Client: Which surface of the target does the binder cover?

Consultant: A mostly helical patch, with neighbouring strands, on a bacterial DUF559 domain-containing protein. All structures and binding effects here come from assessing modelled interfaces, not from measurement.

Client: The target is: MKQIFNKTEYKTRRQTLRNNMTEPEKKLWQILRGKQMGVKFRRQHGIGHYIADFYCPELKIVIEVDGDSHKSAEAQTYDAIRTDFMASLGITTLRFTNDEVIHNIEGVHQQLTQYLPPLAPP

The starting nanobody, numbered sequentially along its chain, is: QVQLQESGGGLVQAGGSLRLSCAASGSISSNYIMGWYRQAPGKEREFVAAIISSGFTKYADSVKGRFTISRDNAKNTVYLQMNSLKPEDTAVYYCAVADLSRRDWGYWGQGTQVTVSS

Backbone model:
Amino acid sequence: MKQIFNKTEYKTRRQTLRNNMTEPEKKLWQILRGKQMGVKFRRQHGIGHYIADFYCPELKIVIEVDGDSHKSAEAQTYDAIRTDFMASLGITTLRFTNDEVIHNIEGVHQQLTQYLPPLAPP
Amino acid sequence: QVQLQESGGGLVQAGGSLRLSCAASGSISSNYIMGWYRQAPGKEREFVAAIISSGFTKYADSVKGRFTISRDNAKNTVYLQMNSLKPEDTAVYYCAVADLSRRDWGYWGQGTQVTVSS
């Protein structure tokens, strides 16, 4: 029932949303931007033809904000294939939920620091 | 817009082989992912195998060593070679495709029946 018409409408809306950050993504960007964590992150970066929410080229870390705990089994498998492919390229994927970012940004920050090297003294 | 057409299904005895094809028409990116799913009567649709345009593959545990996914980029076609077939492989097999930039499958085929008799 909701296949073709809803699919087309969702495709157009997904394209529009890809050009704008969600509120959790905006909040996460506020702690990543400007090398605040000692490395540069880029927003909505392509890795080959992938679009990552945030990517650190220096460390090969992708960060994705993933708020949909009710994904279909097919969508979950699709994400797993993407993650395995990225791992085959040496890229680490970190995922945070919308709730974690909105309600526990300090915990997200602490988790991120575990993957970052200490800055060398000048 | 992408259309997918599966073919190669049929009836085969246990221990036999079949080769499924999934041909994509329309505008498909050169950086794609294509996958096979299957659905037996009364069961949920389950993942079988996938291939990315780079050659990266992934298989469900239940088919590893028996099924091989491959591609022909010139024909925009992906194949599923199914060997050592068992009655539990009986299902409608569906092809799916997406551009790798997407977070979910974009297009699905109509399905092809595979029946494995004991």

Consultant: Its framework and CDR2 cover the target helix carrying E74, Y78, I81 and F85, while CDR3 reaches Y78, Y50 and I51. This is our initial reference. Each step mutates the binder, starting from the best design so far.

Client: Any binding penalty from L to H at position 100 with R to F at 103, in CDR3?

Consultant: Yes, a large predicted penalty, with no reliable pose. L100 lies against target Y50 and R103 near the like-charged R82, but neither mutation can be singled out.

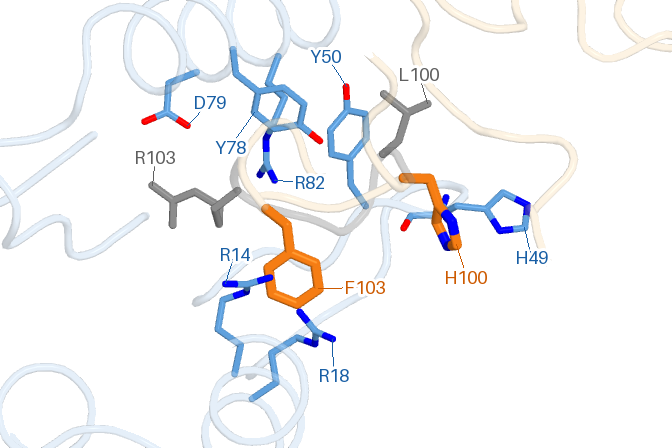
L to H at 100 and R to F at 103 on the earlier pose, near target Y50 and R82, with old side chains gray, new ones orange and target residues blue. Here and below, any dashes link polar atoms that lie close in one sampled model; the text follows the consensus of the predictions, so the two can differ.

Client: If we introduce S to G at position 54, K to R at 58 and R to Q at 102, should the binder improve?

Consultant: No, expect a steep decline and an uncertain placement. The original residues touch target F85, form a salt bridge with D84, and make backbone hydrogen bonds to Y78 and R82, respectively. Any could matter.

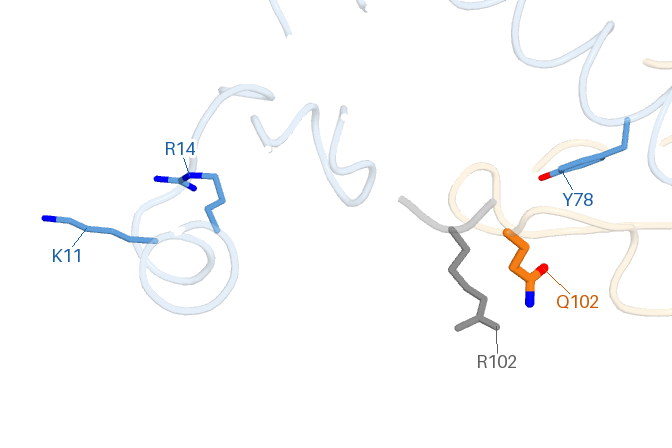
R to Q at 102, with target K11, R14 and Y78.

Client: Estimate whether S to L at position 101 improves, impairs or maintains binding.

Consultant: It is predicted to impair it. Leucine keeps serine's contact with target I51 and reaches R13, but the binder loses hydrogen bonds to E74, Y78 and R82. Its bulk may unsettle CDR3.

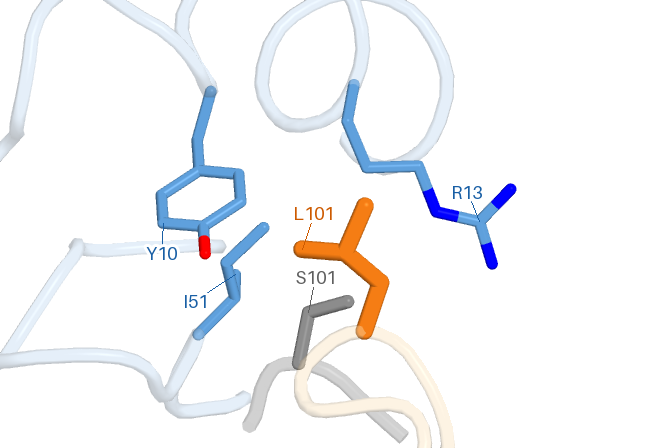
S to L at 101, with target R13 and I51.

Client: Could R to G at position 103 boost binding?

Consultant: No, it is predicted to reduce binding sharply, and no dependable pose emerges. Removing a charge near target R82 sounds helpful, but arginine may serve nearby acidic residues, or glycine may loosen the loop.

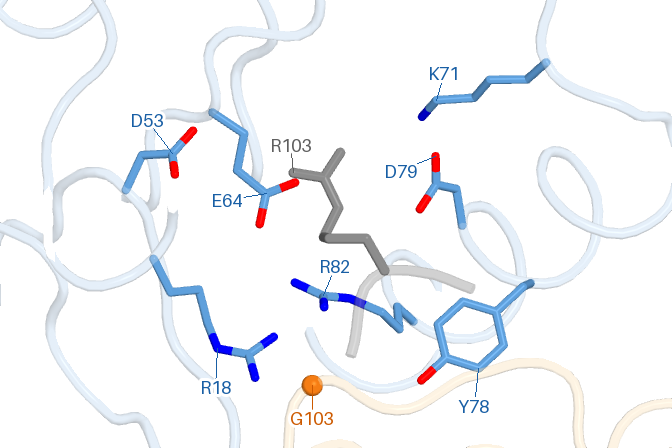
R to G at 103 on the earlier pose, with target D53, E64 and R82.

Client: Predict the consequence of I to V at position 33, S to N at 101 and R to D at 102.

Consultant: Stronger engagement is expected, so this becomes the reference. N101 hydrogen-bonds to the target backbone at H49 and I51 and touches Y50. V33, in CDR1, retains Y78 but releases I81, and D102 keeps only the backbone bond to Y78. Framework Y37 gains a bond to target T77. Asparagine's bonds are a plausible cause, though not isolated.

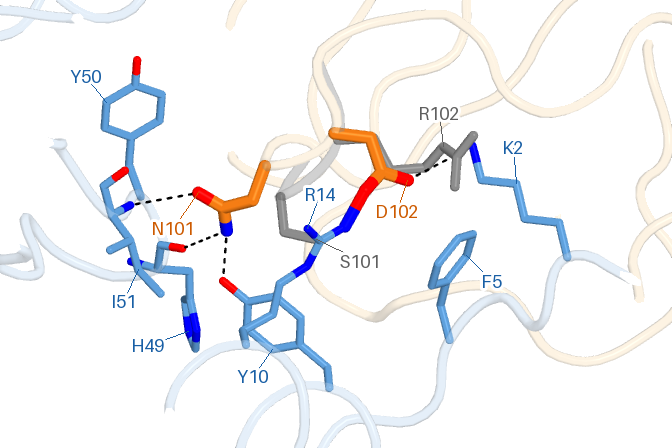
S to N at 101 and R to D at 102, with target R14, H49, Y50 and I51.

Client: Should F to L at position 56, L to K at 100 and N to G at 101 bind worse than the reference?

Consultant: Yes, far worse in the prediction, with a shifted pose. L56 keeps target F85 but loses D84 and S88, K100 trades Y50 and F85 for H49, and G101 loses the bond to I51. Both CDR2 and CDR3 seem to give up grip.

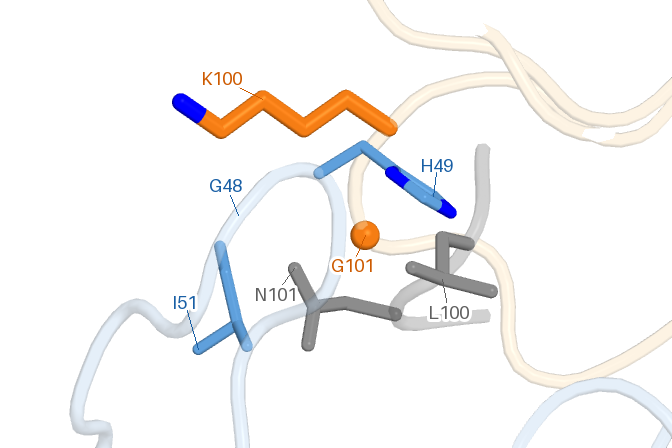
L to K at 100 and N to G at 101, with target H49 and I51.

Client: Any penalty from S to W at position 27, in CDR1?

Consultant: None predicted, and no bonus, so the reference stays. Serine only grazes target I4 and F5, and tryptophan finds no lasting partner.

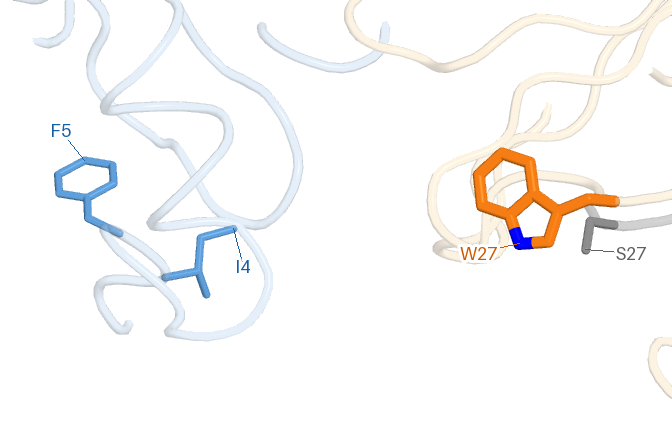
S to W at 27, with target I4 and F5.

Client: With I to F at position 52, F to Y at 56 and D to E at 104, should we expect improvement?

Consultant: No, expect a decline. F52 still meets target I81 and F85, and Y56 adds a hydrogen bond to D84's backbone, but E104 only brushes A75. The binder shifts, and its K58 loses packing against A80 and D84. Larger side chains may crowd this helix.

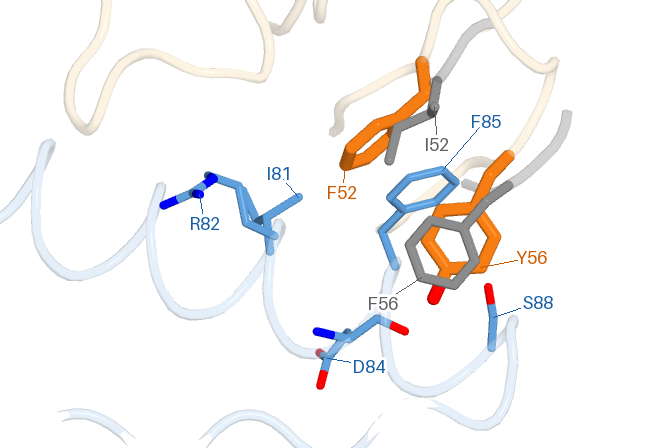
I to F at 52 and F to Y at 56, with target I81, D84 and F85.

Client: What is your estimate for D to E at position 99?

Consultant: It improves predicted binding, and we carry it forward. Both residues bond to target Y78 through their backbone, while binder L100 loses contacts with R82 and F85. The contacts don't explain this gain.

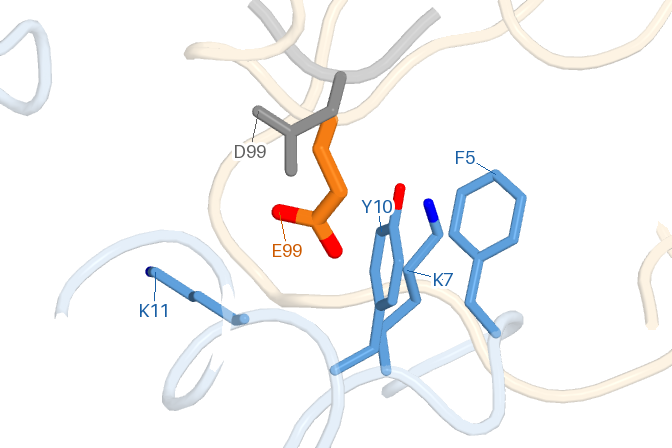
D to E at 99, with target K7, Y10 and K11.

Client: Could F to Y at position 56 with N to V at 101 strengthen binding?

Consultant: No, it is expected to weaken it greatly. Y56 keeps phenylalanine's neighbours, though binder K58 again loses packing. Valine touches target I51 but cannot reproduce asparagine's hydrogen bonds to H49, I51 and R82, a plausible cost.

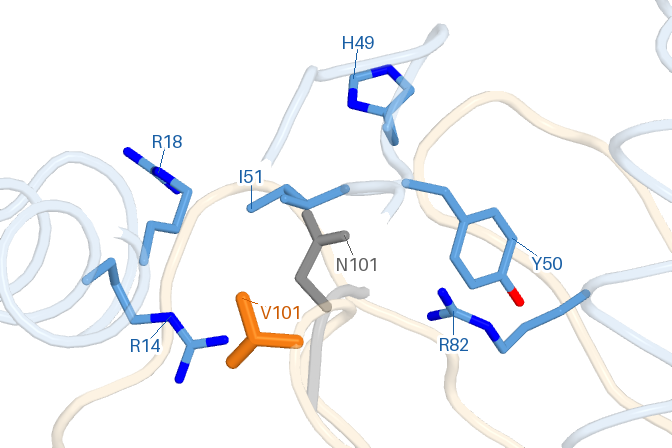
N to V at 101, with target H49, I51 and R82.

Client: Predict the effect of S to R at position 29, V to L at 97 and Y to F at 107.

Consultant: The modelled engagement is weaker. None of the original residues holds the target steadily, nor do L97 and F107. R29 approaches target R13, and repulsion may contribute. The pose moves, with binder R103 gaining a salt bridge to E64.

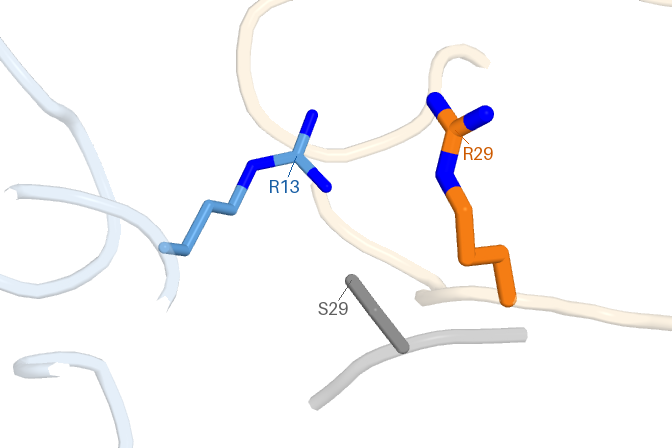
S to R at 29, with target R13.

Client: Should the V to T variant at position 33 bind worse than the reference?

Consultant: Yes, it is predicted to. Threonine keeps target Y78 but swaps I81 for hydrogen bonds to H49 and Y50. The binder shifts, losing the bonds from E99 to Y78 and N101 to H49. The hydroxyl may favor a poorer arrangement.

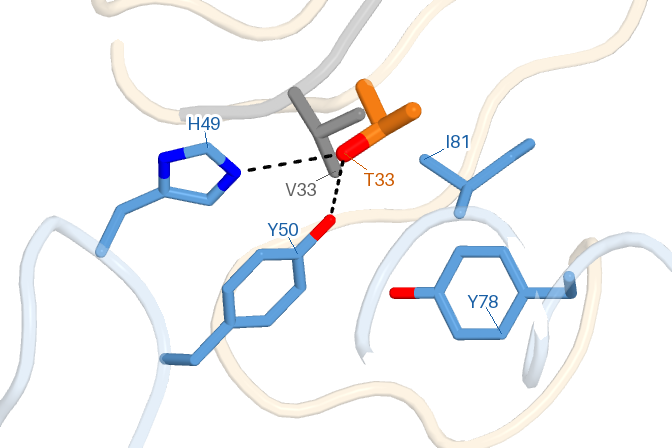
V to T at 33, with target H49, Y50, Y78 and I81.

Client: Any penalty from D to N at position 102?

Consultant: Neither penalty nor bonus is predicted, so we keep aspartate. The bond to target Y78 uses the backbone and survives, suggesting the negative charge is dispensable.

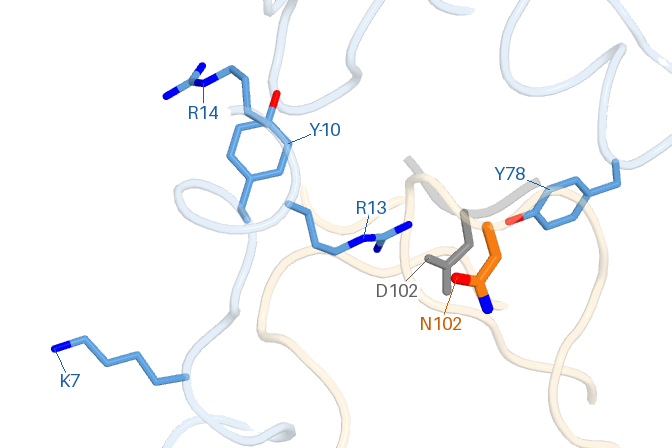
D to N at 102, with target R14 and Y78.

Client: If we introduce S to K at position 27 and V to I at 33, should binding improve?

Consultant: No, expect a decline. Position 27 stays free of stable contacts, and isoleucine meets target Y78 and I81 as valine does. The contacts leave the cause open.

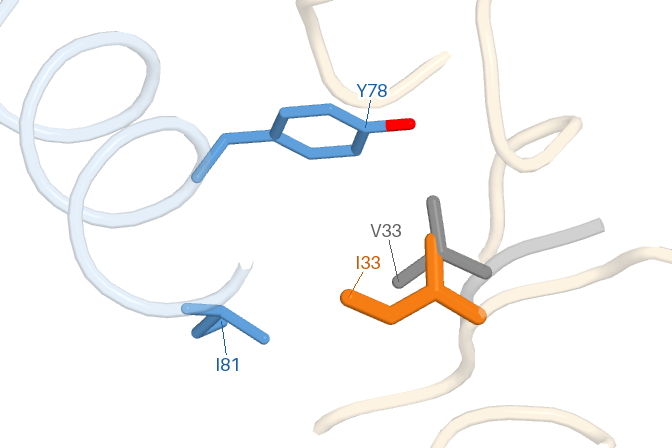
V to I at 33, with target Y78 and I81.

Client: Estimate the effect of S to W at position 27 with A to S at 98.

Consultant: It is predicted to improve binding, giving a new reference. S98 keeps alanine's contact with target Y78 and adds a hydrogen bond to it. W27 has no stable contact and looked neutral alone earlier, so serine is the likelier contributor.

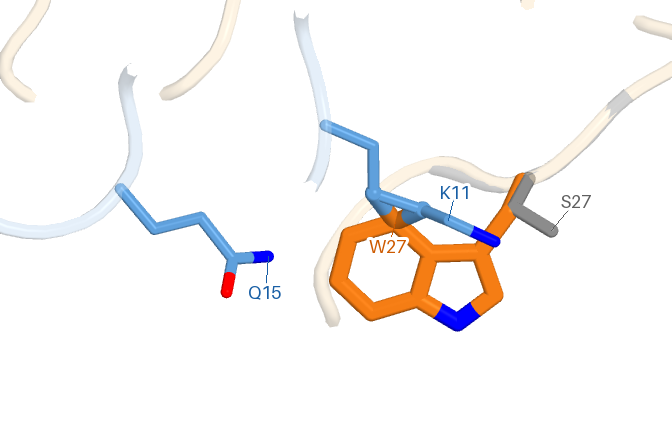
S to W at 27, with target K11 and Q15.

Client: Could I to L at position 52 boost binding?

Consultant: No, computed binding falls sharply. Leucine still touches target F85, but the binder moves, V33 leaves I81, and Y37 loses its bonds to E74 and T77. Isoleucine's branching may help seat CDR2.

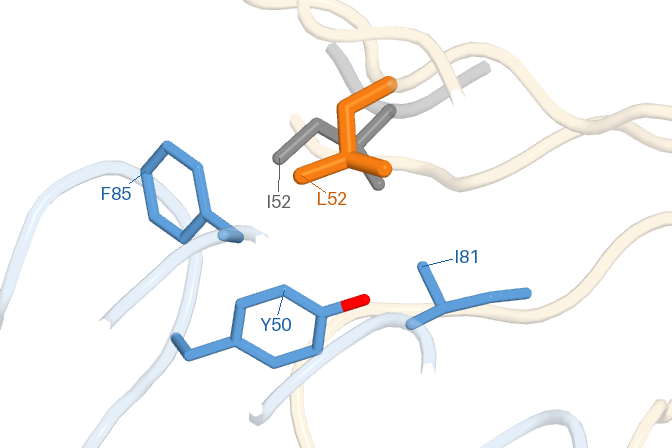
I to L at 52, with target I81 and F85.

Client: Predict the consequence of N to Q at position 101.

Consultant: Much weaker engagement is expected. Glutamine keeps the bond to target I51 but loses H49, Y50 and R82 as the pose shifts. One extra methylene apparently misplaces the amide.

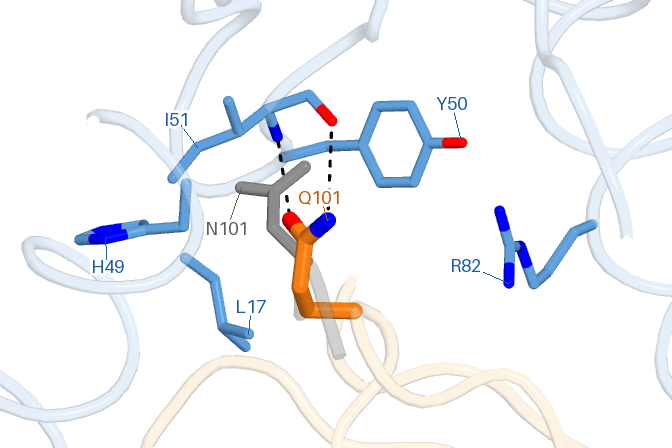
N to Q at 101, with target H49, Y50, I51 and R82.

Client: Which design is best overall?

Consultant: The one carrying W27, V33, S98, E99, N101 and D102. It is predicted to bind far better than the start, with a confidently modelled interface: QVQLQESGGGLVQAGGSLRLSCAASGWISSNYVMGWYRQAPGKEREFVAAIISSGFTKYADSVKGRFTISRDNAKNTVYLQMNSLKPEDTAVYYCAVSELNDRDWGYWGQGTQVTVSS

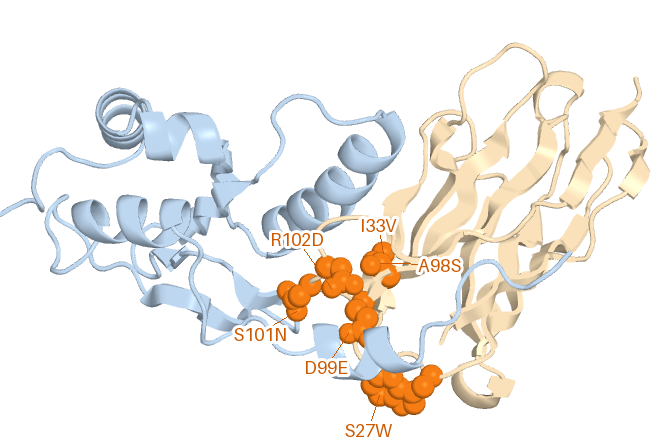
The final complex, with the target pale blue, the binder pale orange and changed side chains as orange spheres.

Client: What does this target want from a binder?

Consultant: The predictions favor close nonpolar cover of target Y78, I81 and F85 by binder V33, I52, F56 and W105, with Y37 bonding to E74 and T77 and K58 pairing with D84. In CDR3, they favor a small hydroxyl at 98 for Y78, glutamate at 99, and asparagine at 101 for the H49 and I51 backbone. Keep R103, which in the final model bridges target E25, D53 and E64. Position 27 tolerates tryptophan, and 102 asparagine. Avoid threonine at 33, leucine at 52, longer or nonpolar residues at 101, and glycine at 103. Even conservative mutations are predicted to displace this binder.